The target is a DUF2004 domain-containing protein from Planctomycetota, possibly just one domain of it. The site comprises a helical stretch and neighbouring loops, and the binder is an antibody Fv.

Target: MNANLIETARRSILSAGIQSEDYPGIGLFVSHHIDELPADYWMNQTGTAKPSADAILNLLEAMEIDDEEADLDEEGEMVIDFTLPGEATQYLLSVTLDSDGQVSDIDMES

Starting design: VH: QVQLQETGGGLVQPGASMKLSCKASGFTFTEYNIYWVRQRPGQGLEWVAWIDPADGETDYNDKVKGRATITRDTSSNTAYLQMSSLTSEDTAVYYCARLIVLGNYWGQGTTVTVSS VL: DIVLTQTPLTLPVSPGQRATISCRASQSLKEININFLQWYQQKPGQPPKLLVYWANKLVSGVPARFSGSGSGTDFTLTIHPVEPEDFATYFCQQTTNGRYTFGGGTKLEIK

Folding the sequences together gives this model.
């Protein structure tokens, strides 16, 4: 997986943030997991039982994608999935990048 | 450069009070709980208390509850542990710490000795 | 409160051998597919150093000769091969409902 594309996708989530009208899945992802994950998880990962949205989004890890399938998208679009550490959730934040490497979508998926 | 620095240890009489300081630097103080953990001579580690510096929320080990108060001063990035009615069982090295699994930092410790 | 019982209290080994340290919890530490169990190393005159978190995840920069395993109530720290710098005291630690406990420690000694 291209590290530059991963960093672009990560920055797009952080830049858009939980107030994004274009990408409401970001806010949904944060609000869902604050409610569903135990205080011990947040204390271990962020140092507080009441992490900020930015603290939660900064925990996101890119998931491994089959590079051959991603490289075979002749339309030039690529999806990079992010999730929380520890296999704590089945949910993802999925970032779609167009052929120019620009973000075209960010959505919460399962 | 995350740093935690304990001060305020020393020799105290049984029945007295103590106040320890933990000065934090290199991170945003209000974003992380600060922990006090102590170690009696030749023994293991014992969690004493934590404080959330954002809102002052605390929790304490039952063994010190009622005698211990943890506070903070966000203007000086300092957490405090005050304990009263000290006994020889409170003789220990006192550490302050930030116990994040990917950012686990401890101070050097300050020694409190309770003896007559 | 959750009690963590470590065995053995003292573990003599020679450099190059395998060291195995056990931690048993009085109740399950597993929550949301995560075991909230950590391992620390402490050398004389120093604060503890985190080695392993969530039972089996190695902190960055910790040598691969350290590994953690176990789930629920029974956990193990393994050092293989033991190096001279590994002689120290090892503690397990758990978090449940925001409250912390530590095991009594295992002193790894040169045989």
């Amino acid at each position: 997986m291209n590290a530059n594309l991963i960093e672009t996708a990560r920055r797009s989530i952080l830049s858009a943030g939980i107030q994004s009208e274009d990408y409401p899945g970001i806010g949904l992802f944060v609000s869902h997991h604050i409610d569903e994950l135990p205080a011990d998880y947040w204390m271990n990962q962020t140092g507080t039982a009441k992490p900020s949205a930015d603290a939660i989004l900064n925990l996101l890890e890119a998931m491994e994608i089959d590079d051959e399938e991603a490289d075979l998208d002749e339309e030039g679009e690529m999806v990079i999935d992010f999730t929380l550490p520890g296999e704590a959730t089945q949910y993802l934040l999925s970032v779609t990048l167009d052929s120019d490497g620009q973000v075209s979508d960010i959505d919460m998926e399962s | 450069q995350v740093q935690l620095q304990e001060t305020g240890g020393g020799l105290v009489q049984p029945g007295a009070s103590m106040k320890l300081s933990c000065k934090a630097s290199g991170f945003t103080f209000t974003e992380y709980n600060i922990y006090w953990v102590r170690q009696r001579p030749g023994q293991g580690l014992e969690w004493v208390a934590w404080i959330d510096p954002a809102d002052g929320e605390t929790d304490y080990n039952d063994k010190v509850k009622g005698r211990a108060t943890i506070t903070r001063d966000t203007s000086s990035n300092t957490a405090y542990l005050q304990m009263s009615s000290l006994t020889s069982e409170d003789t220990a090295v006192y550490y302050c710490a930030r116990l994040i699994v990917l950012g686990n930092y401890w101070g050097q410790g300050t020694t409190v000795t309770v003896s007559s | 409160d959750i009690v963590l019982t470590q065995t053995p209290l003292t573990l003599p080994v020679s450099p190059g051998q395998r060291a195995t340290i056990s931690c048993r919890a009085s109740q399950s530490l597993k929550e949301i597919n995560i075991n909230f169990l950590q391992w620390y190393q402490q050398k004389p005159g120093q604060p503890p150093k985190l080695l392993v978190y969530w039972a089996n995840k190695l902190v960055s920069g910790v040598p691969a000769r350290f590994s953690g395993s176990g789930s629920g109530t029974d956990f193990t720290l393994t050092i293989h091969p033991v190096e001279p710098e590994d002689f120290a005291t090892y503690f397990c630690q758990q978090t449940t409902n925001g409250r912390y406990t530590f095991g009594g420690g295992t002193k790894l000694e040169i045989k």

All structures and binding effects here are computed predictions, not measurements. Binder residues carry H: (heavy) or L: (light) and are numbered sequentially along each chain; unprefixed residues are the target's. Each trial edits the template, the best design so far.

Trial 1 changes Y to H at position H:35 (CDR-H1), which touches M43, and F to A at L:36 (CDR-L1), which rests against D40, Y41 and N44. Is this variant predicted to bind worse?

Result: Yes, far worse, with no reliable pose. Shrinking both aromatic side chains probably removes support for the target's helix.

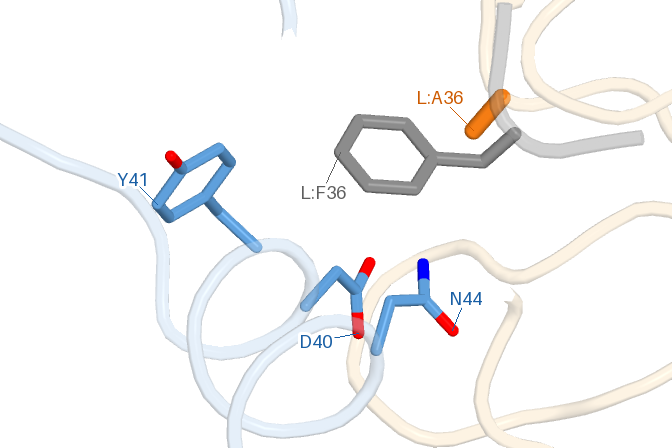
F to A at L:36 beside D40, Y41 and N44, with the old side chain gray, the new orange and target residues blue. Only one of the repeated predictions is pictured each time, with dashes for its possible hydrogen bonds; the text follows the consensus of the predictions, so the two can differ.

Trial 2 changes N to L at H:33 (CDR-H1) and V to A at H:101 (CDR-H3). The old residues pack against G47 and N44 respectively, each also making a backbone hydrogen bond. Is predicted binding better, or not?

Result: Not; it's worse. H:L33 trades G47 for M43, H:A101 keeps only its hydrogen bond, and H:D52 loses its bond to T48. Looser attachment to the G47 loop may contribute.

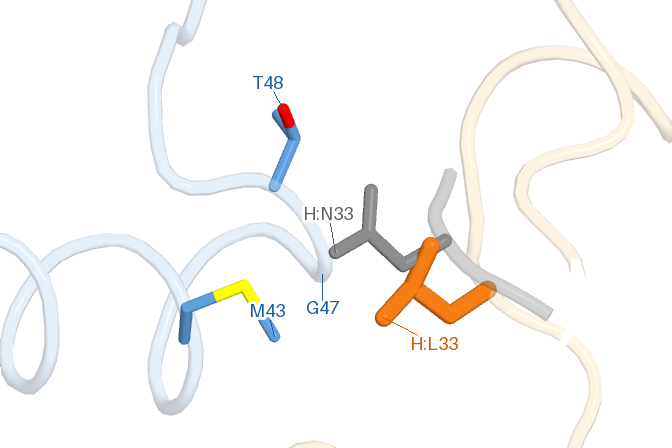
N to L at H:33, with M43, G47 and T48.

Trial 3 changes I to S at L:32 (CDR-L1), which contacts L37, P38 and Y41, and F to V at L:36, against D40, Y41 and N44. Is this a worse binder than the template in the model?

Result: Yes, far worse, and its placement is uncertain. Both edits likely strip nonpolar cover from Y41.

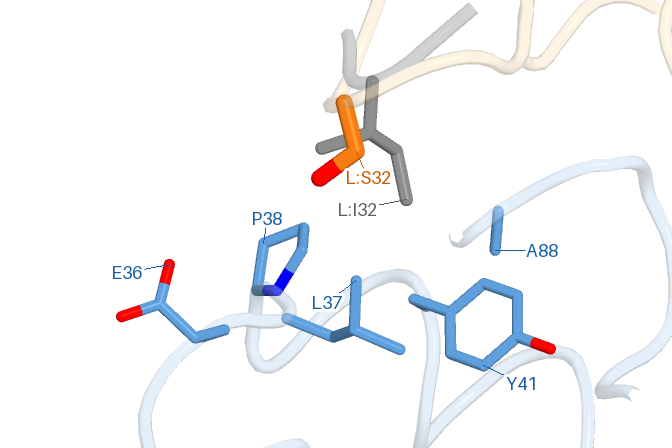
I to S at L:32, with E36, L37, P38, Y41 and A88.

Trial 4 changes Y to P at H:32 (CDR-H1), which grazes T46 and G47. What is the predicted consequence for binding?

Result: Enhanced binding, so this becomes the template. Proline settles against G47, H:D52 swaps its T48 hydrogen bond for a K50 salt bridge, and L:W54 packs against N44. Proline's ring may stiffen the binder's loop in a suitable shape.

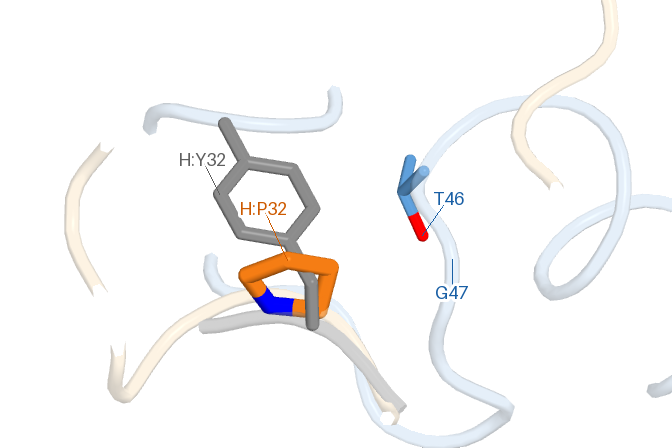
Y to P at H:32, with T46 and G47.

Trial 5 changes D to E at H:55 (CDR-H2), salt-bridged to K50, and I to Y at L:32, against P38 and Y41. Does this reduce the modelled hold on the target?

Result: Yes, it does. L:Y32 hydrogen-bonds to the E36 backbone but leaves Y41, while H:E55 and H:D52 both lose K50. Keeping the charge may not suffice when side-chain length changes.

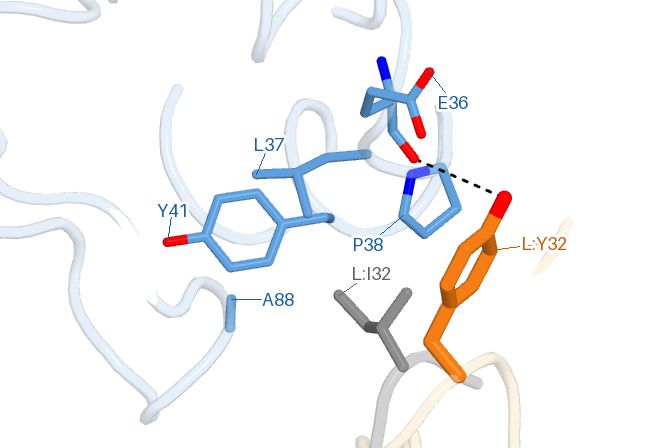
I to Y at L:32, with E36, L37, P38, Y41 and A88.

Trial 6 changes E to S at L:31 (CDR-L1), which touches P38 and lies near the like-charged D40. Is the variant expected to bind worse?

Result: No, about equally, so the template stays. Serine only brushes P38, and H:P32 loses its G47 packing. Lost contact may offset any relief from repulsion.

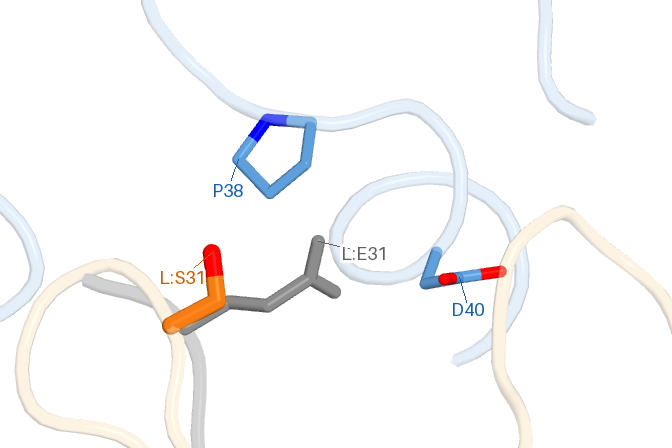
E to S at L:31, with P38 and D40.

Trial 7 changes K to R at L:57 (CDR-L2), which skims G86, and T to S at L:95 (CDR-L3), lightly touching D40 and N44. Is computed binding better, or not?

Result: Better, yes, and both edits carry forward. L:R57 packs against G86, L:S95 hydrogen-bonds to N44 through backbone and side chain, and L:T96 meets D40. These gains seem to outweigh packing lost elsewhere at M43, P85 and G86, though neither edit is tested alone.

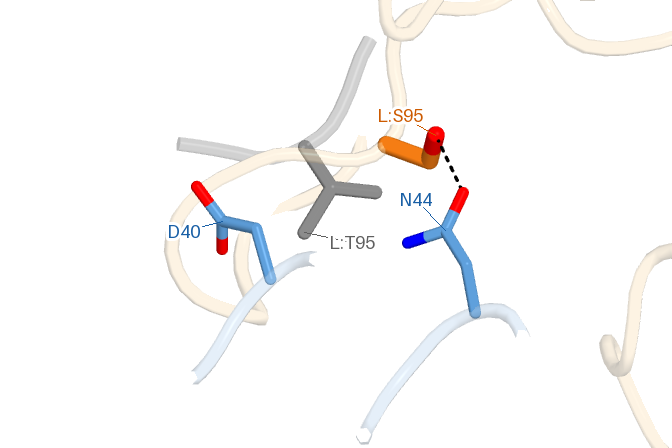
T to S at L:95, with D40 and N44.

Trial 8 changes F to R at L:36, against D40, Y41 and N44, and R to G at L:57, against G86. Is this predicted to be a worse binder than the template?

Result: Yes, far worse, with no dependable pose. Although arginine could pair with D40, it probably cannot replace the flat nonpolar ring, and glycine has no side chain to reach G86.

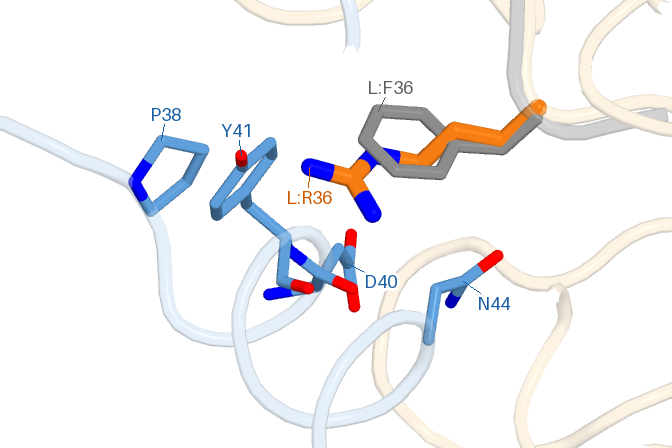
F to R at L:36, laid onto the template's pose, with P38, D40, Y41 and N44.

Trial 9 changes I to P at H:100 (CDR-H3), which lies along Q45, T46 and G47, and F to Y at L:36, against D40, Y41 and N44. What is the expected consequence for binding?

Result: Reduced binding. Tyrosine keeps the ring's contacts and adds a hydrogen bond to the Y41 backbone, but proline loses Q45 and L:T96 leaves D40. The lost packing may outweigh the new bond.

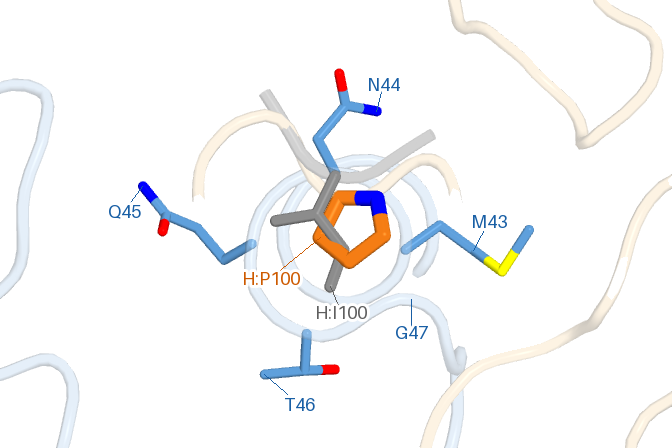
I to P at H:100, with M43, N44, Q45, T46 and G47.

Trial 10 changes E to I at both H:31 (CDR-H1), which grazes T46 and T48, and H:57 (CDR-H2), salt-bridged to K50. Does this weaken the predicted hold?

Result: Yes, greatly, and no trustworthy pose emerges. Isoleucine cannot pair with K50, a plausible cause, though H:31 may also matter.

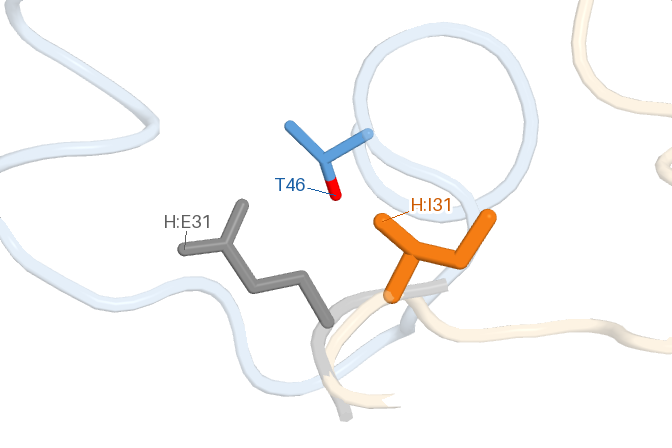
E to I at H:31, laid onto the template's pose, with T46.

Trial 11 changes L to W at H:102 (CDR-H3), in slight contact with Q45. Is the variant predicted to bind worse?

Result: No, about equally, and the edit is not kept. Tryptophan packs against Q45 and L59 and hydrogen-bonds to the Q45 backbone. There is apparently room for bulk, but the contacts don't explain why it brings no gain.

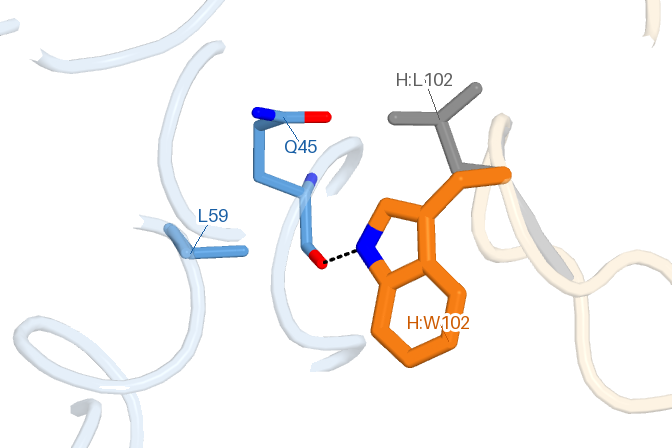
L to W at H:102, with Q45 and L59.

Trial 12 changes E to V at H:57, paired with K50, and V to Y at H:101, packed against N44 and bonded to its backbone. Is modelled binding better, or not?

Result: Not; it's far worse. H:V57 has no stable contact, and H:Y101 merely brushes N44 and Q45. Losing both the salt bridge and the backbone bond likely costs more than new hydrogen bonds to G47 and T48 return.

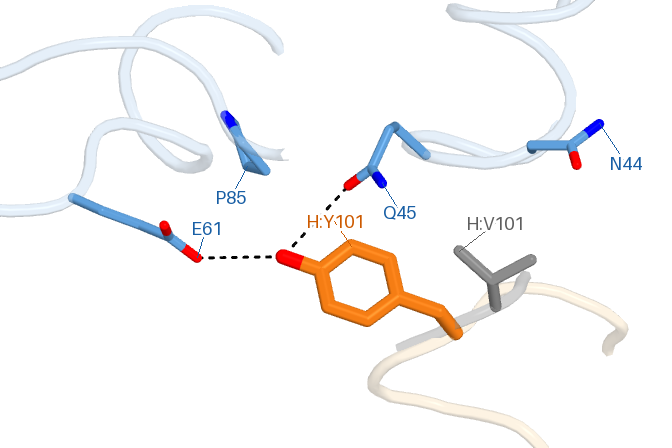
V to Y at H:101, with N44, Q45, E61 and P85.

Trial 13 changes L to D at H:99 (CDR-H3), which skims N44, and I to L at L:34 (CDR-L1), against Y41. Is this expected to be a worse binder than the template?

Result: Yes, far worse, and the pose changes. L:L34 now meets I65 and A70, while H:D99 grazes M1 and N2. A charge replacing leucine may disturb CDR-H3, but the edits' effects cannot be separated.

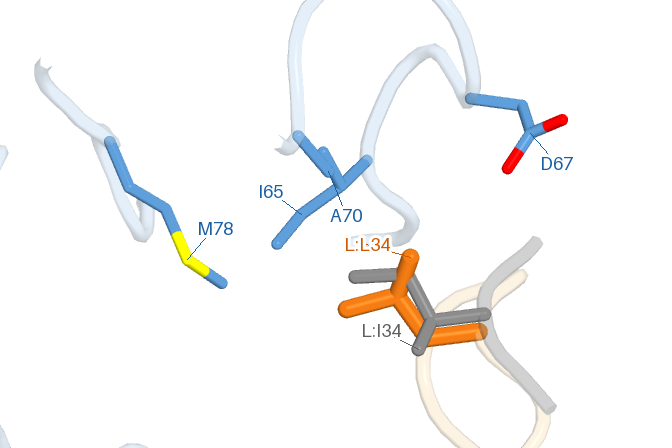
I to L at L:34, the old binder laid onto the new pose, with I65, D67, A70 and M78.

Trial 14 changes P to R at H:32, now only grazing T46 and G47, and F to Y at L:36, against D40, Y41 and N44. What is the computed consequence for binding?

Result: Greatly reduced binding. Arginine hydrogen-bonds to the T46 backbone and tyrosine retains the ring's packing, so contacts don't explain the drop. Losing proline's rigidity, or crowding by tyrosine's hydroxyl, might.

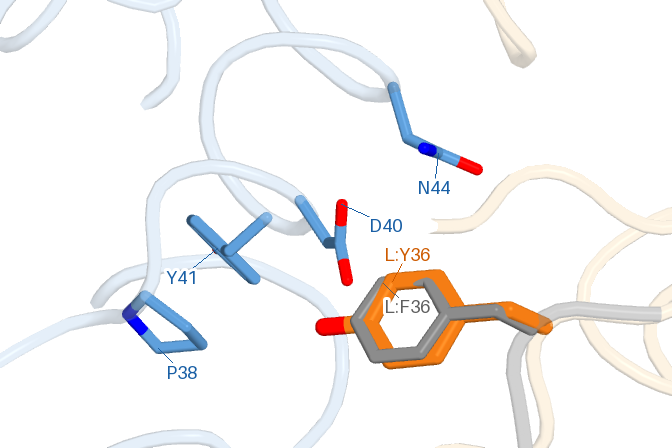
F to Y at L:36, with P38, D40, Y41 and N44.

Trial 15 again changes E to S at L:31, which in this template presses against the like-charged D40. Does this reduce the predicted hold?

Result: No, the hold is about the same, and the template stays. Serine leaves D40 and just touches P38, suggesting this charge pairing matters little overall.

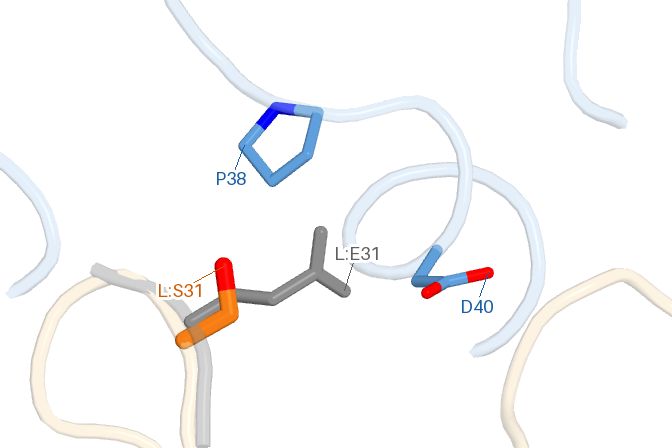
E to S at L:31, with P38 and D40.

Trial 16 changes L to A at H:99, which makes only slight contact with N44. Is the variant expected to bind worse?

Result: Yes, far worse. Alanine has no lasting target contact, H:E57 loses K50, and H:I100 loses G47. Leucine probably supports the binding loops from within, which would also fit trial 13.

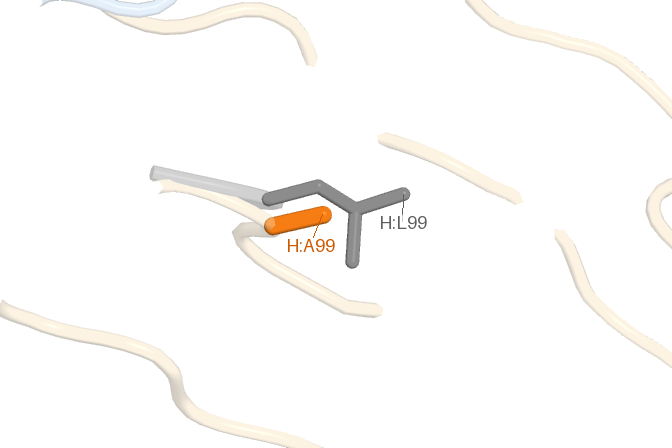
L to A at H:99, with no target residue close enough to draw.

Trial 17 changes D to L at H:52 (CDR-H2), salt-bridged to K50, and L to P at H:102, which grazes Q45. Is predicted binding better, or not?

Result: Better, yes, and both edits are kept. H:L52 packs against T48, H:P102 still grazes Q45, H:V101 gains a hydrogen bond to Q45, and H:N33 meets M43. K50 retains two acidic partners, so the third may be dispensable, and proline may steady CDR-H3.

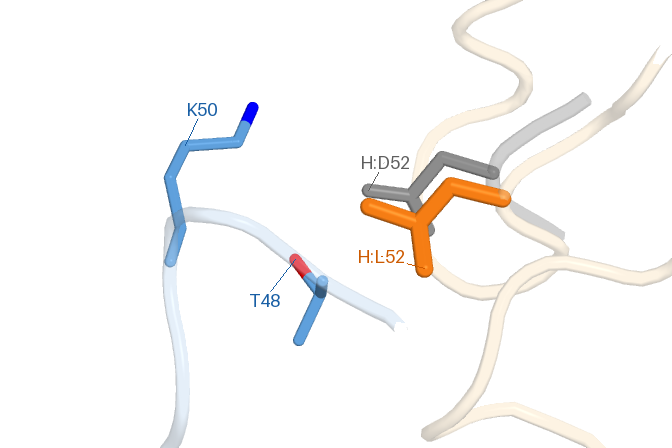
D to L at H:52, with T48 and K50.

This design is the best overall, predicted to bind far better than the start, with a confidently modelled interface. It carries H:P32, H:L52, H:P102, L:R57 and L:S95.

Final design: VH: QVQLQETGGGLVQPGASMKLSCKASGFTFTEPNIYWVRQRPGQGLEWVAWILPADGETDYNDKVKGRATITRDTSSNTAYLQMSSLTSEDTAVYYCARLIVPGNYWGQGTTVTVSS VL: DIVLTQTPLTLPVSPGQRATISCRASQSLKEININFLQWYQQKPGQPPKLLVYWANRLVSGVPARFSGSGSGTDFTLTIHPVEPEDFATYFCQQSTNGRYTFGGGTKLEIK

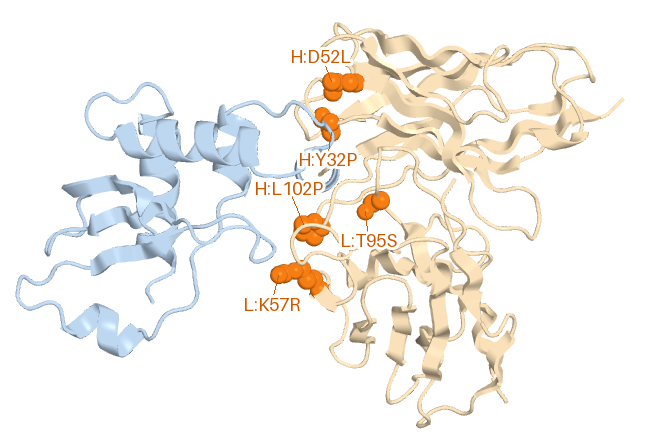
The final complex, target pale blue and binder pale orange, with side chains that differ from the start as orange spheres.

What does this target want? Around P38, D40 and Y41, the predictions favor nonpolar cover from L:F36, L:I32 and L:I34. Around N44 and Q45, they favor the packing and hydrogen bonds of L:W54 and H:V101, alongside H:I100 and a small hydroxyl side chain at L:95. Further along, they favor H:N33 bonded to G47, leucine at H:52 against T48, the acids H:D55 and H:E57 at K50, and arginine at L:57 against G86.

They also favor residues that may shape the loops while hardly touching the target: H:P32, H:L99 and, less certainly, H:P102. They disfavor a small or charged residue at H:99, a nonpolar one at H:57, and every tested replacement of L:F36, although only alanine at H:99 is tried alone. Neither removing the charge at L:31 nor adding bulk at H:102 brings a predicted gain.